Redesigning a minibinder for ribosomal RNA methyltransferase H

The target is ribosomal RNA large subunit methyltransferase H from Campylobacter hominis: MSEIFVNSIQKNKNDFAMQIAEYIKMSQKFAALKDNVFFNQKIAKAQSIGKDEALKSYDEVYFAHKKGYLIALDERGEMIDSLQFAEILSKNSQISFFIGGAYGLSENFKQKMDKIISLTKLTLAHKIAKLMLFEQIFRGLCINAGHPYHK

The starting design is a minibinder of 94 residues: GSFAEDVYELSQDMAGYAWPYRAALVIAMAFLSFDDDDDDDEEFRRRLPRQAEEAIRELRRFLREVPNSRDNRELRQQIREIIEEAERKLRRSQ

Predicted structure:
């Protein structure tokens, strides 16, 4: 069974928590979809100092969570359609998605990714981007299984 | 129904249409499901209404540009209701 990790930086995970839990539950027959949320005192302090410190703190918490095929979300990343997304899911038994914090992701971190994607041309709030990513993952899993979700 | 089930049903009917409309649907439904009372993120609270406005514009474009048909009649009505409800919520958050 495939493993898919969604890694994000959020102080509070209540926003859309029920919707994300539904996607995880609905996906469980196809893949182990996991929501890894990171936040600690070091990140909070780094964010109050500025961009460079914040980006470094994100790199540090994400270091041990680079598992399998590594995908970063970035508004300047490659925009791919649902069939291309589904193909990535089908070809990789373990995938780690990384969503940036308030200051995004460092260039050094993105350099270590296997792919950098964008979900839409719109600049999305990070919490919306995360919810949309879960929807896109579920849709891709359904496409690969021949499920009627995607016509 | 739940959020995921509602998005699932509506997205089935939108699958034959351009990606921007599906993205807009997800954004609008996220806005409608969002509970301000549980969120202390002021930047997100500022950004979400603007994103909802963008989503509404795209959904209205769907209603203008996609011909009415027997197969999309129910979808079109649901989109009108989503737009109306999202606009009401936007007015309350002014």
């Amino acid at each position: 069974m495939s493993e898919i990790f969604v890694n994000s930086i959020q102080k509070n995970k209540n926003d859309f928590a029920m919707q994300i839990a539904e996607y995880i539950k609905m996906s469980q027959k196809f893949a182990a979809l996991k929501d890894n949320v990171f936040f600690n005192q070091k990140i909070a302090k780094a964010q109050s100092i500025g961009k460079d410190e914040a980006l470094k703190s994100y790199d540090e918490v994400y270091f041990a969570h680079k598992k399998g095929y590594l995908i970063a979300l970035d508004e300047r990343g490659e925009m791919i359609d649902s069939l291309q997304f589904a193909e990535i899911l089908s070809k990789n038994s373990q995938i780690s998605f990384f969503i940036g914090g308030a200051y995004g992701l460092s260039e050094n971190f993105k350099q270590k990714m296997d792919k950098i994607i964008s979900l839409t041309k719109l600049t999305l709030a990070h919490k919306i981007a995360k919810l949309m990513l879960f929807e896109q993952i579920f849709r891709g899993l359904c496409i690969n299984a021949g499920h009627p979700y995607h016509k | 129904g739940s959020f995921a089930e509602d998005v699932y049903e509506l997205s089935q009917d939108m699958a034959g249409y351009a990606w921007p409309y599906r993205a807009a649907l997800v954004i609008a439904m996220a806005f409608l499901s969002f509970d301000d009372d549980d969120d202390d993120d002021e930047e997100f609270r500022r950004r979400l209404p603007r994103q909802a406005e963008e989503a509404i514009r795209e959904l209205r474009r769907f209603l203008r540009e996609v011909p009415n048909s027997r197969d999309n009649r129910e979808l079109r009505q649901q989109i009108r209701e989503i737009i109306e409800e999202a606009e009401r919520k936007l007015r309350r958050s002014q």

The site includes a stretch of the target from Asp15 to Met26, another from Leu119 to Arg139, and the region around Tyr149. The binder meets it with three helices and a loop between the second and third. Every structure here is computed, as is every verdict on whether binding rises, falls or stays level; nothing is measured. Each variant is made from the best design so far, called the incumbent, and compared with it.

In the starting design, binder Ala4 lies against the target's Glu22, Tyr23 and Met26, binder Gln12 meets target Pro148, Tyr149 and Lys151, and binder Asp39 pairs with target Lys127 beside target Asp15. Do leucine in place of Ala4, glutamate in place of Gln12 and glutamate in place of Asp39 together make the binder less effective? Yes, it is predicted to be far less effective. No reliable binding arrangement emerges. Leucine may crowd a snug spot, but the loss cannot be assigned to any one replacement.

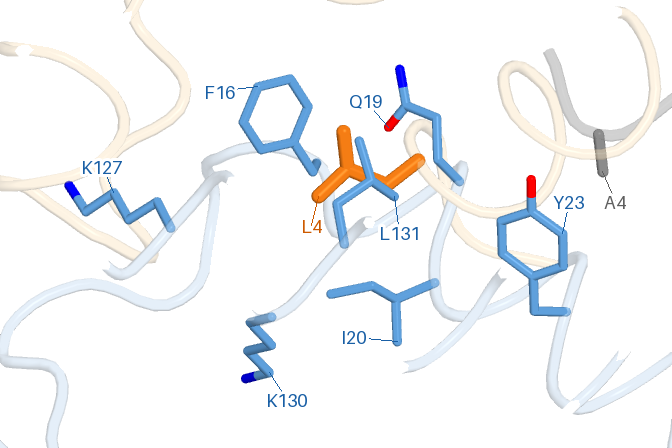
Leucine in place of binder Ala4, overlaid on the incumbent's pose near target Gln19, Tyr23 and Leu131, with the old side chain gray, the new one orange and target residues blue. These views use one predicted model apiece and draw its polar contacts as dashes; the text follows the consensus of the predictions, so the two can differ.

Ser11, in the binder's first helix, hydrogen-bonds to the target's Arg139. What happens to affinity with arginine in place of Ser11? Predicted affinity falls sharply. The arginine forms a salt bridge with target Glu135, but it also brings a positive charge up against Arg139 and gives up the serine's hydrogen bond. In this setting, those costs seem to outweigh the new ion pair.

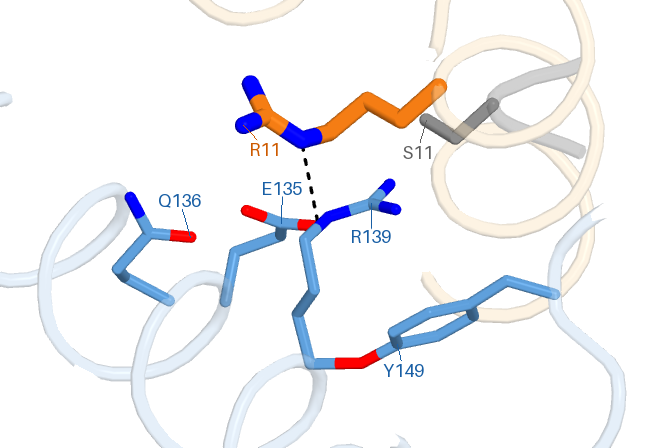
Arginine in place of binder Ser11, with target Glu135, Gln136, Arg139 and Tyr149.

Binder Asp39, in the loop, has both an opposite charge nearby in target Lys127 and a like charge in target Asp15. Does the variant with serine in place of Asp39 outperform the incumbent? Yes, by a wide computed margin, and it becomes the incumbent. Serine hydrogen-bonds to Asp15, probably turning a repulsion into an attraction. Binder Asp41 still pairs with Lys127, although it now lies near Asp15 itself.

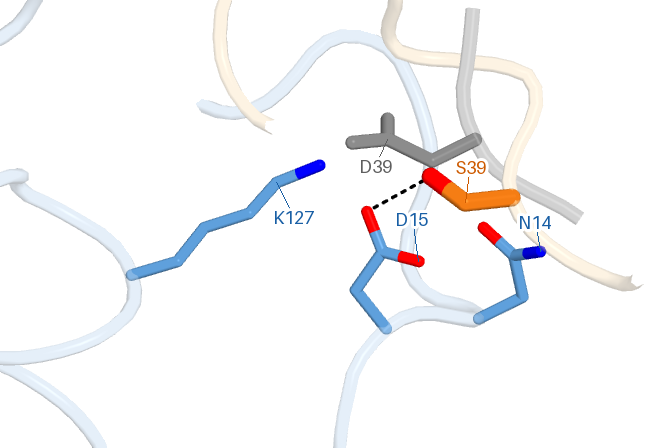
Serine in place of binder Asp39, with target Asn14, Asp15 and Lys127.

Binder Phe3 rests against the target's Gln19, Tyr23 and Leu131, binder Ala4 against target Glu22, Tyr23 and Met26, and binder Ala23 against target Met132. Would leucine in place of Phe3, aspartate in place of Ala4 and glutamine in place of Ala23 help or hurt the interaction? They are predicted to hurt badly, and the model finds no dependable placement for the binder. Losing an aromatic ring and putting an acid beside Glu22 are both plausible causes, but this variant cannot separate the three replacements.

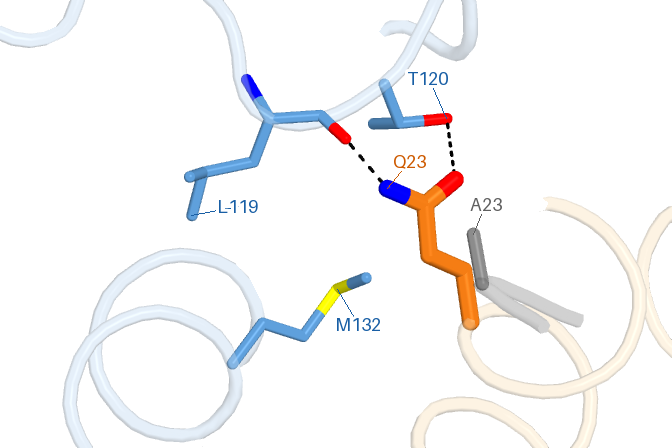
Glutamine in place of binder Ala23, with target Leu119, Thr120 and Met132.

The ring of binder Phe3 spans the target's Gln19, Tyr23 and Leu131 from the start of the first helix. Does methionine in place of Phe3 compromise recognition? Yes, modelled recognition is severely compromised. Methionine still reaches Gln19 and Leu131 but loses Tyr23, and a new contact between binder Trp19 and target Met132 does not compensate. A flexible hydrophobic chain is apparently a poor substitute for a flat ring here.

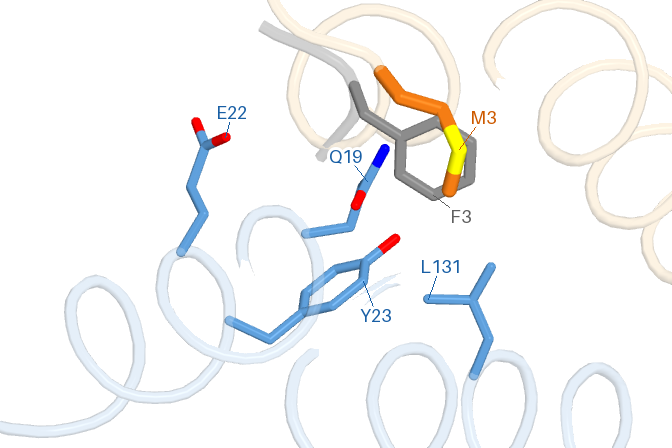
Methionine in place of binder Phe3, with target Gln19, Glu22, Tyr23 and Leu131.

In the incumbent, binder Gln12 only grazes the target's Pro148, Tyr149 and Lys151. What consequence would you predict for target engagement with methionine in place of Gln12? Probably no change, and the incumbent stays. Methionine settles against Tyr149, suggesting that a little nonpolar contact is worth about as much as the loose polar contacts it replaces.

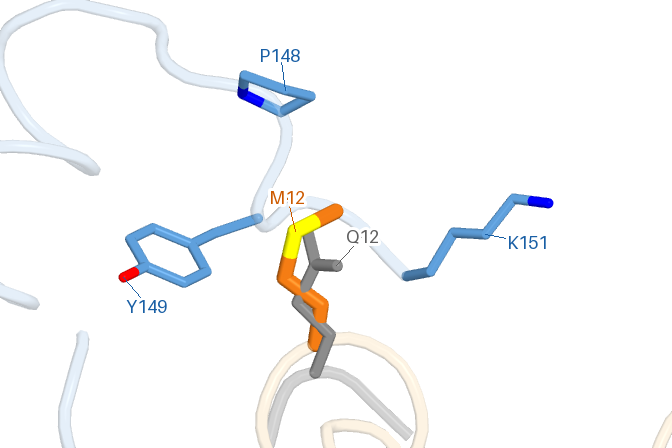
Methionine in place of binder Gln12, with target Pro148, Tyr149 and Lys151.

Pro20, in the binder's second helix, has no lasting contact with the target. Does glutamate in place of Pro20 make the binder less effective? No, it is predicted to be more effective, and this variant becomes the incumbent. Glutamate merely brushes target Met79, while in the third helix binder Gln51 gains contact with target Ala125 and binder Glu54 with target Leu122. The glutamate's own contact explains little; removing proline may let the helices settle more favorably.

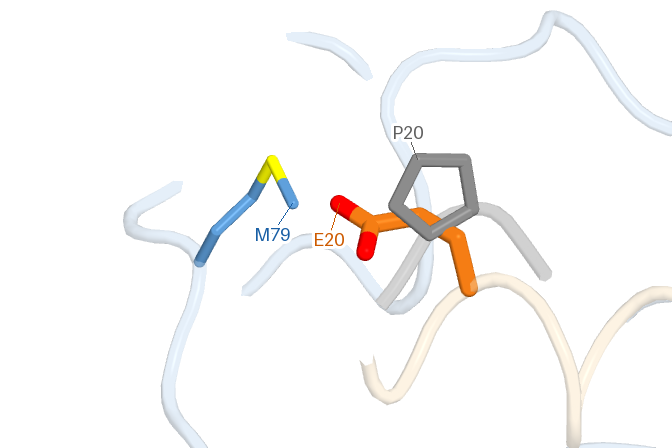
Glutamate in place of binder Pro20, with target Met79.

Binder Asp41 forms a salt bridge with the target's Lys127 while sitting near the target's Asp15. What happens to affinity with histidine in place of Asp41? Computed affinity drops steeply. Histidine makes only glancing contact with target Asn12 and Lys127. Elsewhere, binder Gln12 loses a hydrogen bond to target Pro148, and binder Glu54 leaves target Leu122. The salt bridge is likely worth more than relief from the nearby like charge, especially with binder Asp39 already gone.

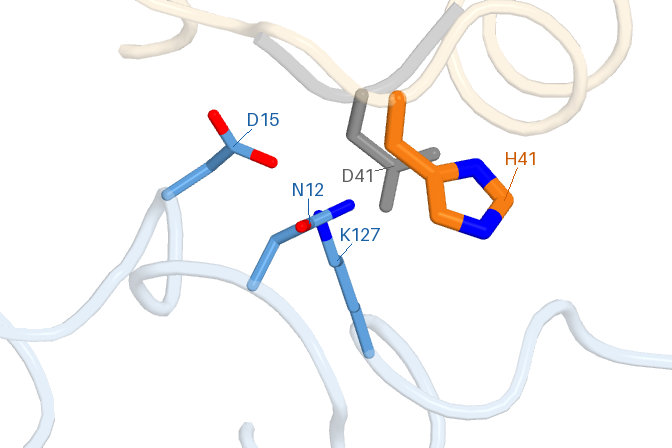
Histidine in place of binder Asp41, with target Asn12, Asp15 and Lys127.

Binder Gln12 now hydrogen-bonds to the backbone of target Pro148 and leans on target Tyr149. Does the variant with asparagine in place of Gln12 outperform the incumbent? No, they are predicted to perform alike, so the replacement is not kept. The shorter amide bonds to target Arg139 instead, and binder Tyr8 gains contact and a backbone hydrogen bond with that same arginine. This looks like an even exchange of partners.

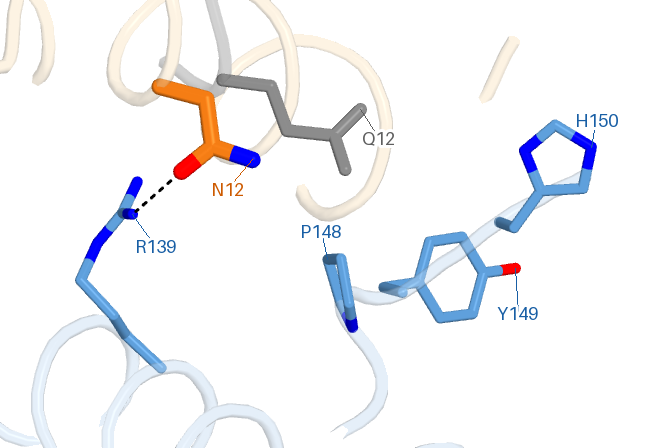
Asparagine in place of binder Gln12, with target Arg139, Pro148 and Tyr149.

Phe34, in the binder's loop, lies against the target's Asp15 and Phe16. Would glutamine in place of Phe34 help or hurt? The prediction is that it hurts. Glutamine keeps both neighbors and adds a hydrogen bond to the backbone of Asp15. However, the surrounding contacts shift: binder Phe44 leaves target Ala125 and Ile128, and binder Ala23 leaves target Met132. The ring may support a hydrophobic cluster in a way that an amide cannot.

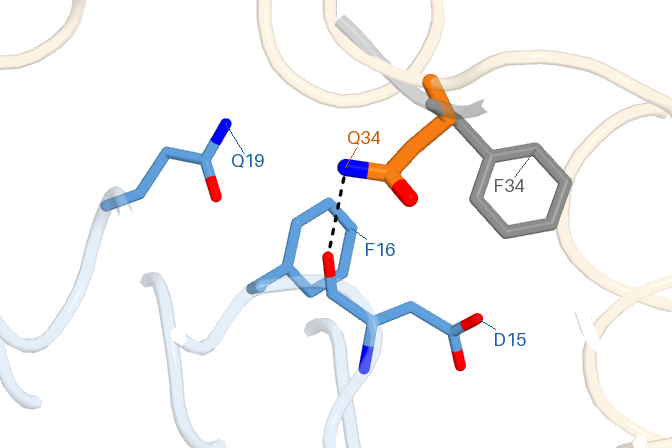
Glutamine in place of binder Phe34, with target Asp15, Phe16 and Gln19.

Glu54, in the binder's third helix, touches the target's Leu122. Does isoleucine in place of Glu54 compromise recognition? No, computed recognition is essentially unaffected, and the incumbent remains. Isoleucine touches the same leucine, and binder Asp38 picks up a salt bridge with target Lys13. Neither brings a net benefit, so this contact with Leu122 may be peripheral.

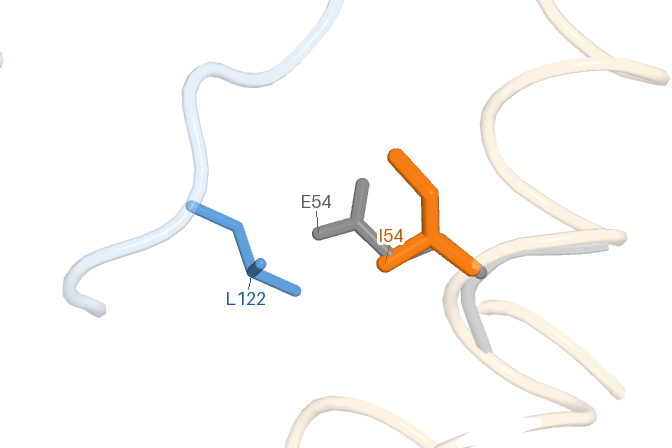
Isoleucine in place of binder Glu54, with target Leu122.

Binder Ser11 is now only loosely in touch with target Arg139 and Tyr149, binder Gln12 meets target Pro148 and Tyr149, and binder Ala23 touches target Met132. What would you predict for engagement with arginine in place of Ser11, asparagine in place of Gln12 and methionine in place of Ala23? Probably stronger engagement, and all three enter the incumbent. Arg11 pairs with target Glu135 and hydrogen-bonds to target Ser82 and Gln136, though it remains near Arg139. Binder Asn12 and the backbone of binder Tyr8 bond to Arg139, and Met23 reaches Thr120 as well as Met132 on the target. Binder Arg22 gives up its bond to Ser82 and its closeness to Arg139.

Arginine alone was strongly unfavorable in the starting design, and asparagine alone was neutral. Perhaps arginine now fits because it has more polar partners and Arg22 has moved aside, or perhaps methionine supplies the gain. No variant isolates the cause.

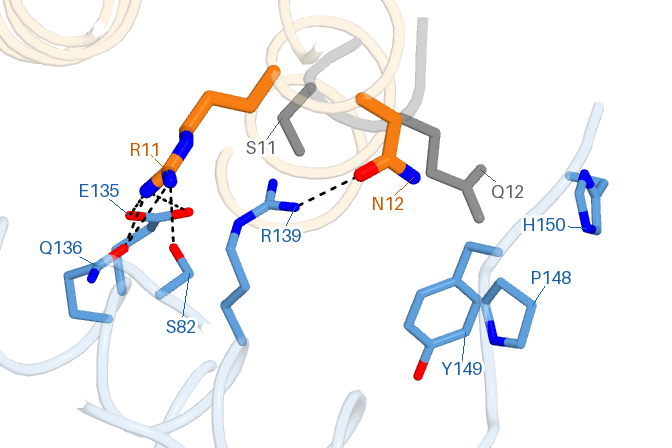
Arginine in place of binder Ser11 and asparagine in place of binder Gln12, with target Ser82, Glu135, Gln136, Arg139 and Tyr149.

Binder Phe3 still meets target Gln19, Tyr23 and Leu131, binder Glu9 has no regular partner on the target, and binder Ala30 rests on target Phe16. Do tyrosine in place of Phe3, proline in place of Glu9 and leucine in place of Ala30 make the binder less effective? Yes, far less in the prediction, which yields no trustworthy complex. Proline could disrupt the first helix, and either larger side chain could crowd the interface, but their effects cannot be told apart.

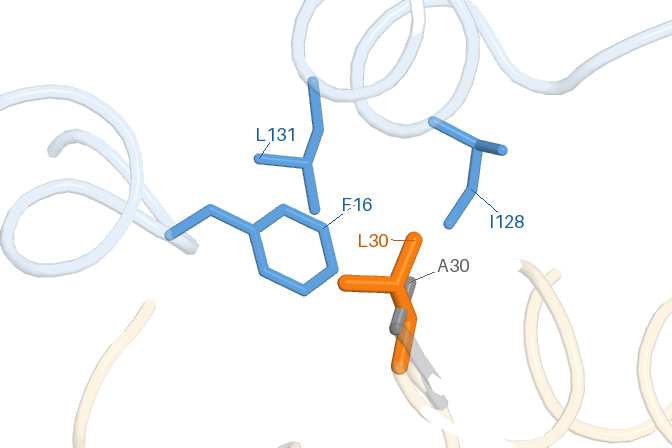
Leucine in place of binder Ala30, overlaid on the incumbent's pose near target Phe16, Ile128 and Leu131.

Binder Tyr8 lies among the target's Phe138, Arg139, Cys142 and Tyr149. What happens to affinity with alanine in place of Tyr8? Modelled affinity falls. Alanine keeps only Tyr149, and the backbone hydrogen bond to Arg139 disappears, although binder Asn12 gains contact with target Lys151. A methyl group probably leaves too much of this surface uncovered.

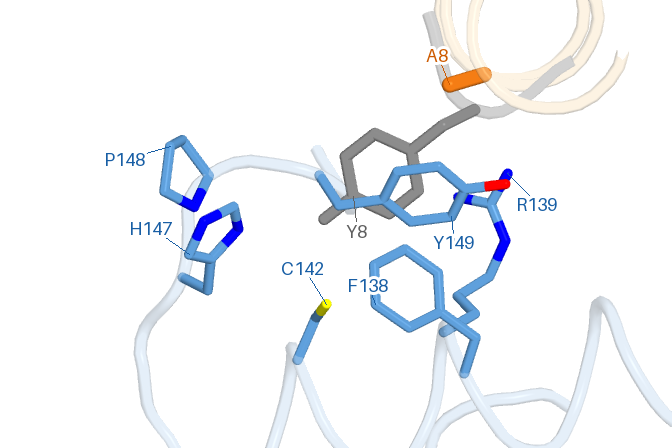
Alanine in place of binder Tyr8, with target Phe138, Arg139, Cys142 and Tyr149.

Ala30, in the binder's second helix, presents its methyl group to the target's Phe16. Does the variant with proline in place of Ala30 outperform the incumbent? No, it is predicted to underperform by far, with no credible bound arrangement. Proline lacks the backbone hydrogen that helical bonding requires, so it may distort the helix just where it meets the target.

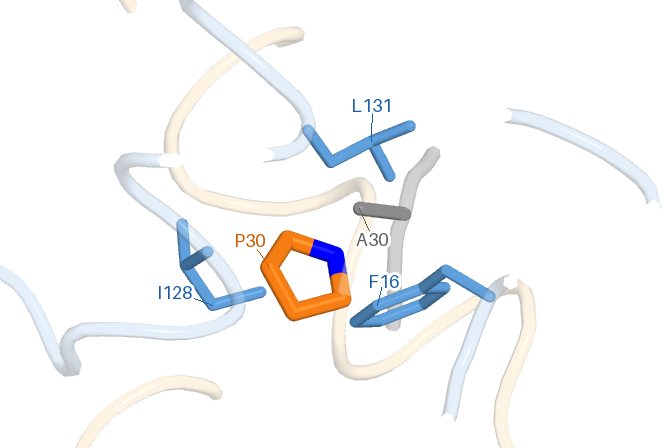
Proline in place of binder Ala30, overlaid on the incumbent's pose near target Phe16, Ile128 and Leu131.

The best design overall carries Arg11, Asn12, Glu20, Met23 and Ser39: GSFAEDVYELRNDMAGYAWEYRMALVIAMAFLSFDDDDSDDEEFRRRLPRQAEEAIRELRRFLREVPNSRDNRELRQQIREIIEEAERKLRRSQ

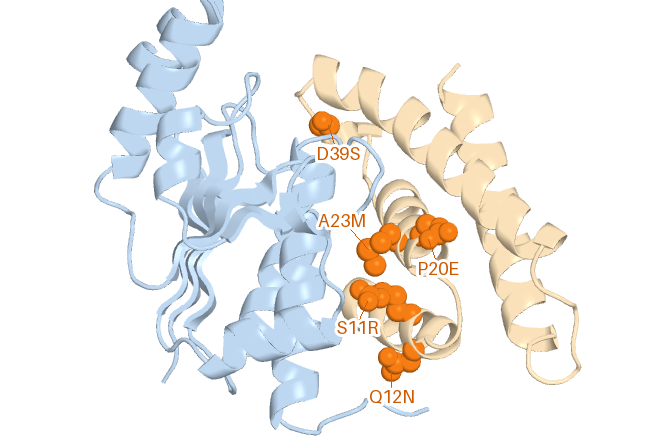
The final complex, with the target pale blue, the binder pale orange and side chains that differ from the start shown as orange spheres.

This design is predicted to bind far better than the start, and its interface is modelled with confidence. The predictions favor aromatic side chains at three binder positions: Phe3 against target Tyr23 and Leu131, Tyr8 against target Phe138 and Cys142, and Phe34 against target Phe16. Binder Trp19, Ile27, Phe44 and Leu48 also line the interface but are never varied. In the loop, the predictions favor a small neutral hydrogen-bond donor at 39, facing target Asp15, and an acid at 41, facing target Lys127. Glutamate is preferred to proline at binder position 20, while positions 12 and 54 tolerate polar and nonpolar side chains. Arg11 is favored only as tested with Asn12 and Met23, in a design already carrying Glu20 and Ser39.

The predictions argue against giving up those aromatic rings, removing the acid at 41 or placing proline at 30. Alanine is also the safer choice at binder positions 4 and 30, though the evidence against bulkier side chains there comes only from combined replacements.